A binder to this site on the CS domain of the rice protein OsI_027940 (Oryza sativa subsp. indica) faces a mixed chemical problem. Strands present aromatic and aliphatic side chains among lysines and an arginine, while a short helix carries two glutamates. Covering the nonpolar surface means displacing water near charges of both signs.

Target sequence: SRHPEVKWAQRIDKVYITVQLADAKDAKVNLEPEGVFSFSATAGTDGNLYESKLELNDKVNVEESKISVGVRSIFCIVEKAEAKWWKKLV

Starting antibody Fv: VH: QVQLVQSGAEVKKPGASVKVSCKASGYTDKNAPQHWVRQAPGQGLEWMGRIYPSQGRTKYAPRLQDRVTMTRDTSTSTVYMELSSLRSEDTAVYYCARDKDIAQSFAYWGQGTTVTVSS VL: DVVMTQSPLSLPVTLGQPASISCKSSQSLEEEFGIVFLNWFQQRPGQSPRRLIYEASKRTSGVPDRFSGSGSGTDFTLKISRVEAEDVGVYYCMQNEKALLTFGQGTRLEIK

Predicted complex (target, then binder):
Amino acid sequence: SRHPEVKWAQRIDKVYITVQLADAKDAKVNLEPEGVFSFSATAGTDGNLYESKLELNDKVNVEESKISVGVRSIFCIVEKAEAKWWKKLV
Amino acid sequence: QVQLVQSGAEVKKPGASVKVSCKASGYTDKNAPQHWVRQAPGQGLEWMGRIYPSQGRTKYAPRLQDRVTMTRDTSTSTVYMELSSLRSEDTAVYYCARDKDIAQSFAYWGQGTTVTVSS
Amino acid sequence: DVVMTQSPLSLPVTLGQPASISCKSSQSLEEEFGIVFLNWFQQRPGQSPRRLIYEASKRTSGVPDRFSGSGSGTDFTLKISRVEAEDVGVYYCMQNEKALLTFGQGTRLEIK
């Protein structure tokens, strides 16, 4: 499998994760309260499998988190369990 | 394809409890939540709560949280909603609905289960 | 709680004519990246609801292109460009910006 480029930004209460993968098909995203982010999809003319797994800096609020699959990226709006600044994404 | 099949209609007396099942067939994302939504006769849709079937975590609408319990049986891909201390205003059609993944909410709906609460 | 208010509650429409349904939320449903967590559902008589639109404007697979959604912030609209007999039913908006999900009260569309 291949690993897509991931970008991120944050606010005190949220982490914004962008998985850079155009025209993703059968995208699956999982987020666990302990801060585990998992992604898989197929993309490209060859239908290659793309995967990513990130152990995030801290715990998250899964119920308040949201995902959107766009044309050029998968956007993840992750609610932090505690409102504080993270020094690193992972 | 994914299908959600619910248990059959129920007639209950006030004060009783009802437990409605919802069995998923076909390929489902194990991490996608499943919701329960009810609709009283002639009324709109009311979200009751959700469960994440793999972990069993729940969130209930505050208005119902003292009376509703959602559980699952992962071996049968079945989720249950139990409503206790039934009242006449709990007469409704109860729907289960399931996200495709956390990105596509309410993608699949069950056929509905009529629960009638009468003396 | 996010309150969702639909108008009109009853919408008689002549076959073949356009229809427009408004939904207003008590707080913004817009997030970073310009994403709007607003959905539209259709419930035909005697049937379970089905999702028509998600993220305010994206059609669910299999939904005819005569259905379109628009809006941002707190004001949202569902449009049907040419109403057909099969479009009779009740339409609901629903927000999933917050974990406590809430529906609008519904708009009954009828052919007059």

All structures and binding effects described here are computed, and none is measured. Residues are numbered sequentially along each chain, without an antibody numbering scheme. Each step edits the reference, meaning the best design so far.

Once heavy-chain N31D+R57V and light-chain F37W are introduced, binding is expected to decrease. Asp31 brings a negative charge near target Glu32, and Val57 gives up a salt bridge to target Glu63, although heavy-chain Arg50 forms one instead. Trp37 trades target Ile77 for Ile67. Repulsion may contribute, but no edit is isolated.

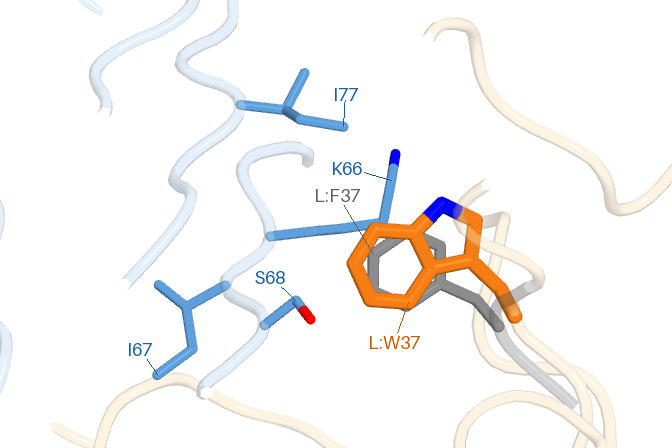
Light-chain F37W is shown with the old side chain gray, the new one orange, and target Lys66, Ile67 and Ile77 blue. In every panel, a dashed line is a polar contact in that particular model; some don't hold up in repeat predictions, and the text doesn't count them.

In predicted binding, heavy-chain N31T with light-chain E32T+A99H falls behind the reference. Thr31 and His99 still hydrogen-bond to target Asn30 and Glu64, respectively. Thr32, however, replaces the salt bridge to target Arg11 with a hydrogen bond, which probably compensates that charge less well.

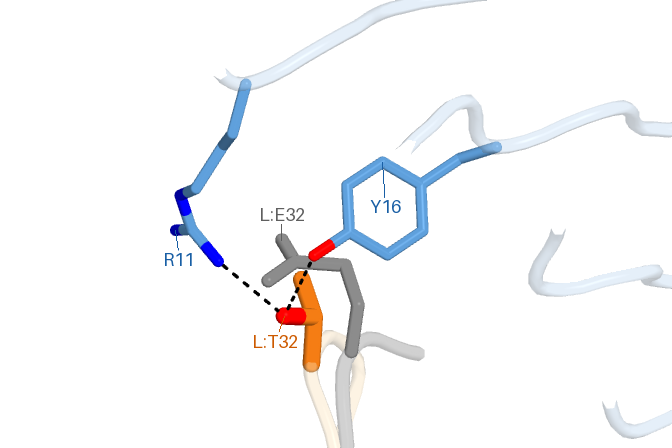
Light-chain E32T is shown with target Arg11 and Tyr16.

Introduced into the binder, heavy-chain A103G and light-chain F33N leave predicted affinity about the same. Gly103 now only grazes target Ile67, and Asn33 largely withdraws from target Tyr16, Phe75 and Ile77. The original packing seems dispensable, or is offset by new contacts elsewhere. A tie leaves the reference unchanged.

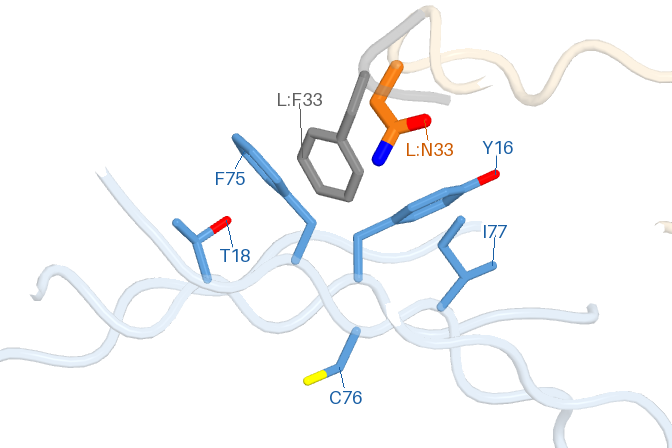
Light-chain F33N is shown with target Tyr16, Phe75 and Ile77.

Heavy-chain D29W+N31T with light-chain F33M is a predicted loss for binding. Trp29 finds no lasting partner, Thr31 loses the hydrogen bond to target Asn30, and Met33 retains only target Phe75. Since the previous step tolerates reduced packing at light-chain position 33, the heavy-chain edits may be more costly.

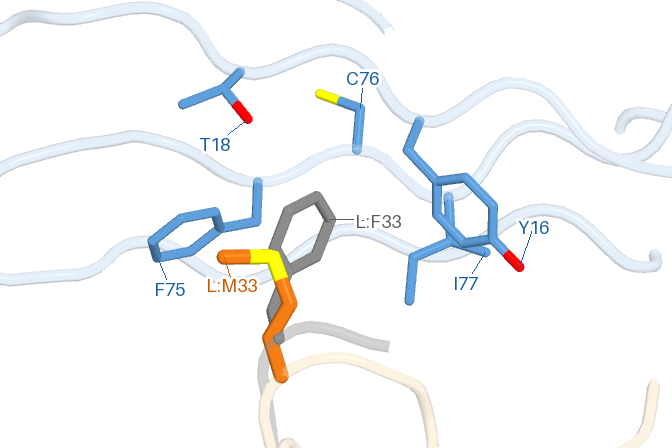
Light-chain F33M is shown with target Tyr16, Phe75 and Ile77.

With heavy-chain N31Q and light-chain F33L+I35Y, binding is expected to stay roughly level. Gln31 touches target Asn30 without the hydrogen bond, and Leu33 keeps only target Phe75. Tyr35 covers target Ser68 and Phe75 as isoleucine does, suggesting room for a ring there.

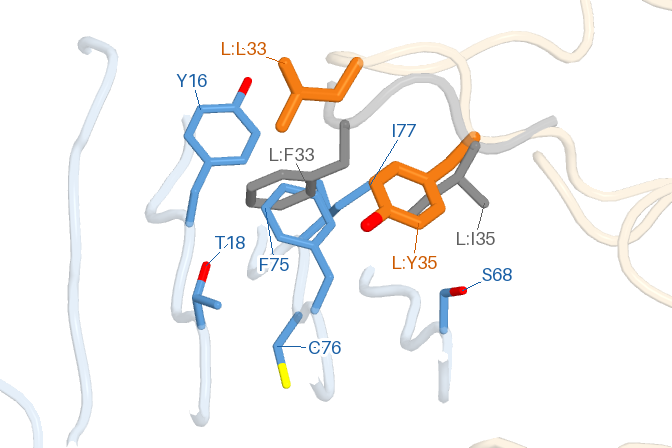
Light-chain F33L+I35Y is shown with target Tyr16, Ser68 and Phe75.

In terms of modelled binding, light-chain F37Y+E55Q is a large setback. In the reference, Phe37 lies against target Lys66 and Ile77, and Glu55 hydrogen-bonds to target Ser68. Burying a hydroxyl or neutralizing an acceptor could each hurt, but the variant cannot be placed reliably on the target, so both explanations remain conjecture.

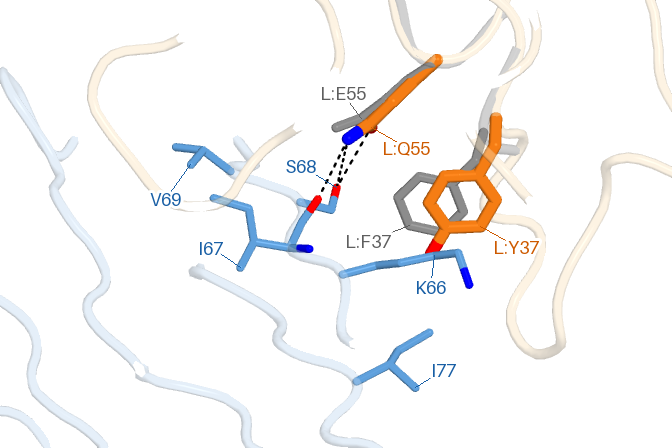
Light-chain F37Y+E55Q is shown with target Lys66, Ser68 and Ile77.

Heavy-chain R57V with light-chain F33L+F37W gives a computed affinity that is approximately conserved. Val57 again loses target Glu63, Leu33 and Trp37 both release target Ile77, and heavy-chain Lys30 gains a salt bridge to target Glu32. The first step shares R57V and F37W, so the comparison casts suspicion on its N31D, although F33L also differs.

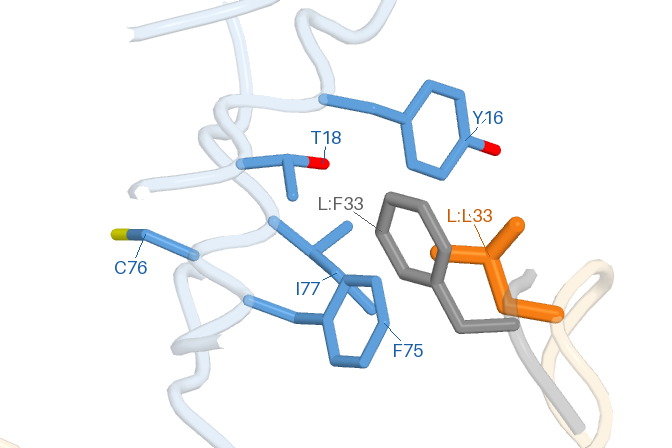
Light-chain F33L is shown with target Tyr16, Phe75 and Ile77.

Heavy-chain D101I with light-chain E31N+A99R is a loss for predicted binding. Ile101 gains packing against target Lys28, and Arg99 pairs with target Glu64. Asn31, however, forfeits salt bridges to target Lys14 and Lys66, which may outweigh those additions.

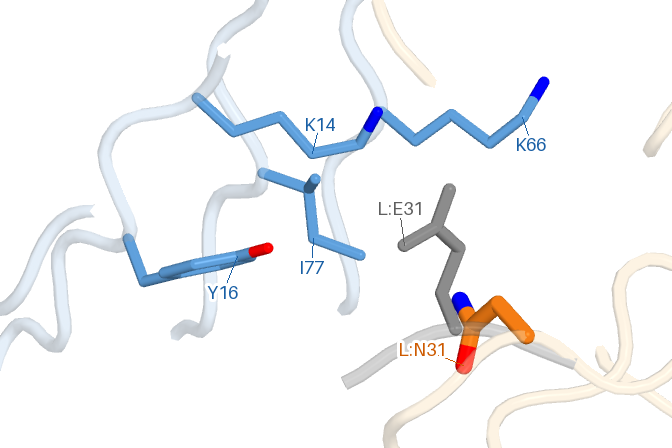
Light-chain E31N is shown with target Lys14, Lys66 and Ile77.

Once light-chain F37W+A99S is in place, binding is expected to remain near the reference. Trp37 again exchanges target Ile77 for Ile67, while Ser99 loses alanine's packing but hydrogen-bonds to target Glu64. These trades appear to balance.

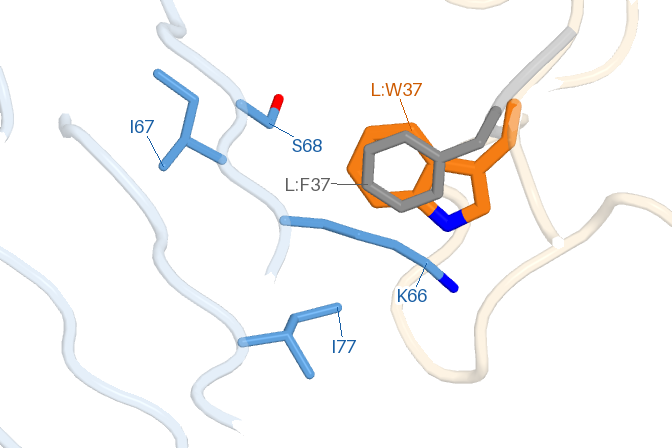
Light-chain F37W is shown with target Lys66, Ile67 and Ile77.

For predicted binding, light-chain E32A+E55S+N96E is a long step backward. It removes the carboxylates that engage target Arg11 and Ser68 and adds one near target Lys66. No dependable bound arrangement emerges to explain the result, though this is the second large loss involving light-chain Glu55.

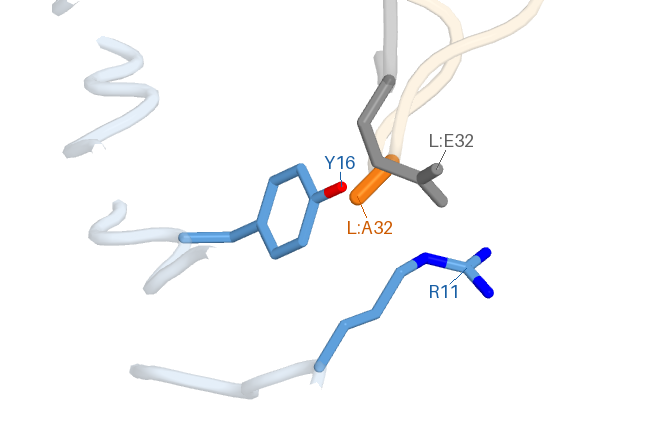
Light-chain E32A is shown with target Arg11 and Tyr16.

Introduced together, heavy-chain N31T+I102F+A103I leaves modelled affinity essentially conserved. Thr31 and Ile103 maintain the existing contacts, while Phe102 adds target Ser65 and Lys66 to Val29 and Ile67. The wider coverage brings no evident benefit, and the starting design remains the reference.

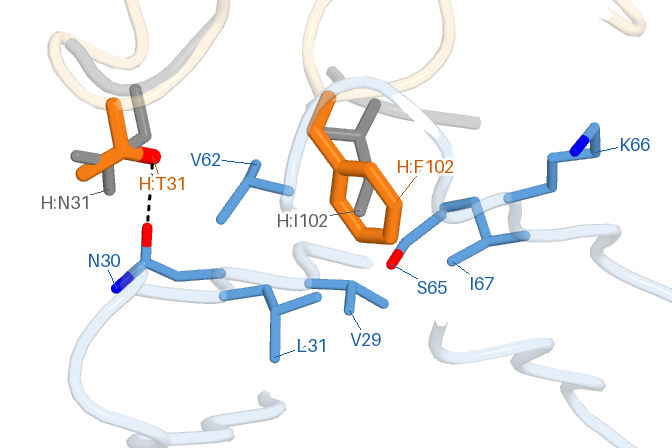
Heavy-chain N31T+I102F is shown with target Val29, Asn30, Ser65, Lys66 and Ile67.

Heavy-chain A103G with light-chain F33R+F37W is a predicted gain for binding, and all three edits enter the reference. Arg33 keeps target Phe75 and replaces its other packing with a hydrogen bond to target Thr18, plausibly suiting a long side chain with a polar tip. Trp37 this time holds both target Lys66 and Ile77, while Gly103 recedes from target Ile67. Light-chain Glu31 loses its salt bridge to target Lys66. A103G and F37W have each appeared in ties, so the benefit could come from F33R or from the combination.

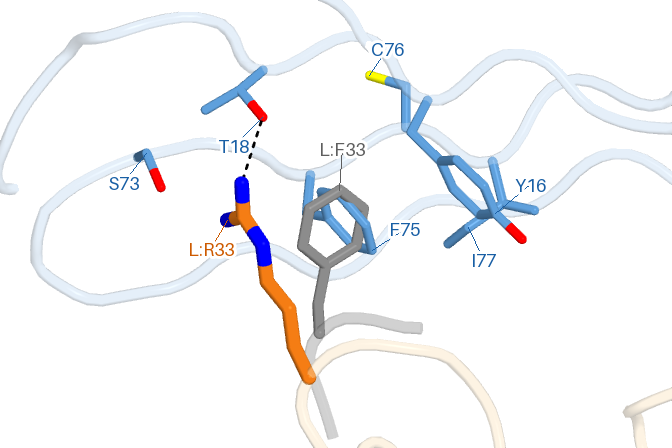
Light-chain F33R is shown with target Tyr16, Thr18 and Phe75.

With heavy-chain K59N and light-chain E32Y+A99R added, binding is expected to fall sharply. Asn59 nearly loses touch with target Glu63. Tyr32 reaches target Thr18 and Ile77 but sacrifices the salt bridge to target Arg11, and Arg99 exchanges a backbone hydrogen bond to target Glu64 for a salt bridge. Every variant lacking light-chain Glu32 has fared worse, suggesting that its charge matters, although bulk at light-chain position 99 is also suspect.

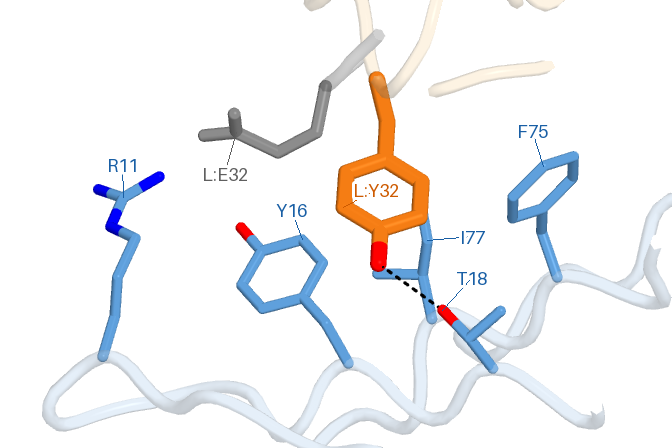
Light-chain E32Y is shown with target Arg11, Tyr16, Thr18 and Phe75.

In predicted binding, heavy-chain Y52N+I102L with light-chain R33N improves on the reference and replaces it. The binder shifts on the target. Tyr52 has no stable contact in the outgoing reference, whereas Asn52 hydrogen-bonds to target Glu63. Leu102 leaves target Val29 for Leu31, Val62 and Ser65, while keeping target Ile67 and forming a backbone-to-backbone hydrogen bond with it. Asn33 retains target Phe75 but loses the Thr18 bond. A better fit around the helix is a plausible cause, shared among the edits.

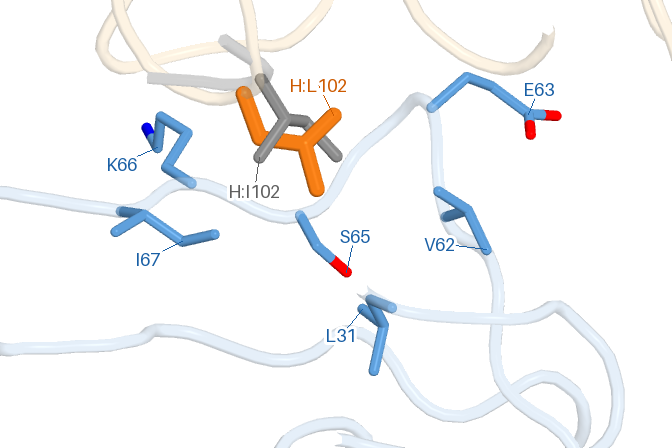
Heavy-chain I102L is shown with target Leu31, Val62, Ser65 and Ile67, with the old binder superimposed on the new pose.

Introduced into this reference, heavy-chain P33L+L102I gives an improved predicted affinity, and both edits are kept. Leu33 rests against target Glu63, as proline does. The restored Ile102 contacts target Ser65, Lys66 and Ile67 without the backbone bond. Heavy-chain Lys30 now pairs with target Glu32, and heavy-chain Asn31 hydrogen-bonds to the backbone of target Leu31. Removing proline may let that loop settle more favorably, but the edits are not separated.

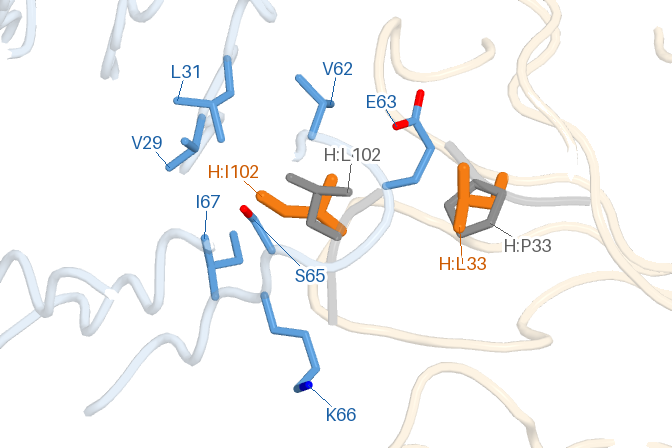
Heavy-chain P33L+L102I is shown with target Glu63, Ser65, Lys66 and Ile67.

The best design thus carries heavy-chain P33L+Y52N+A103G and light-chain F33N+F37W. It is predicted to bind far better than the start, with a confidently modelled interface.

Final sequence: VH: QVQLVQSGAEVKKPGASVKVSCKASGYTDKNALQHWVRQAPGQGLEWMGRINPSQGRTKYAPRLQDRVTMTRDTSTSTVYMELSSLRSEDTAVYYCARDKDIGQSFAYWGQGTTVTVSS VL: DVVMTQSPLSLPVTLGQPASISCKSSQSLEEENGIVWLNWFQQRPGQSPRRLIYEASKRTSGVPDRFSGSGSGTDFTLKISRVEAEDVGVYYCMQNEKALLTFGQGTRLEIK

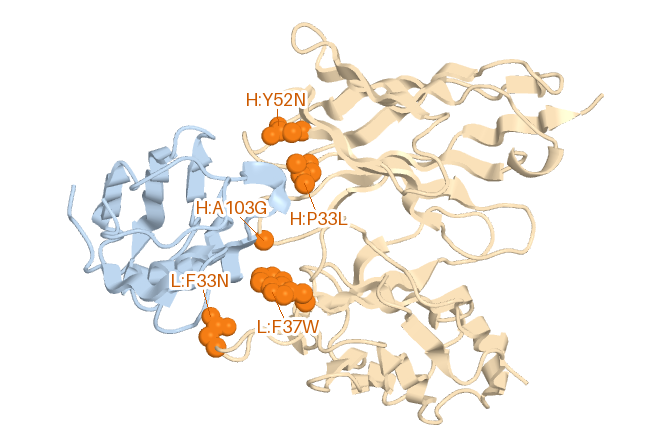
The final complex is shown with the target pale blue, the binder pale orange, and side chains that differ from the start as orange spheres.

The predictions favor nonpolar packing on the target's strands, bordered by matched polar groups. Heavy-chain position 102 suits a hydrophobic side chain against target Ile67. Light-chain Ile35 covers target Phe75, and phenylalanine or tryptophan at light-chain position 37 covers target Lys66 and Ile77. At the helix, target Glu63 receives packing from heavy-chain Leu33 and Arg50, a hydrogen bond from heavy-chain Asn52 and a countercharge from heavy-chain Arg57. Heavy-chain Lys30 and Asn31 supply a positive charge and an amide for target Glu32 and the adjacent backbone.

The predictions also favor keeping light-chain Glu32 opposite target Arg11, light-chain Glu55 at target Ser68, and light-chain Glu31, which finishes hydrogen-bonded to target Tyr16. They disfavor variants that remove these acids, put a bulky residue at light-chain position 99, or place an acid at heavy-chain position 31, though each caution rests on combined edits. Light-chain position 33 is more permissive and does not appear to need an aromatic ring.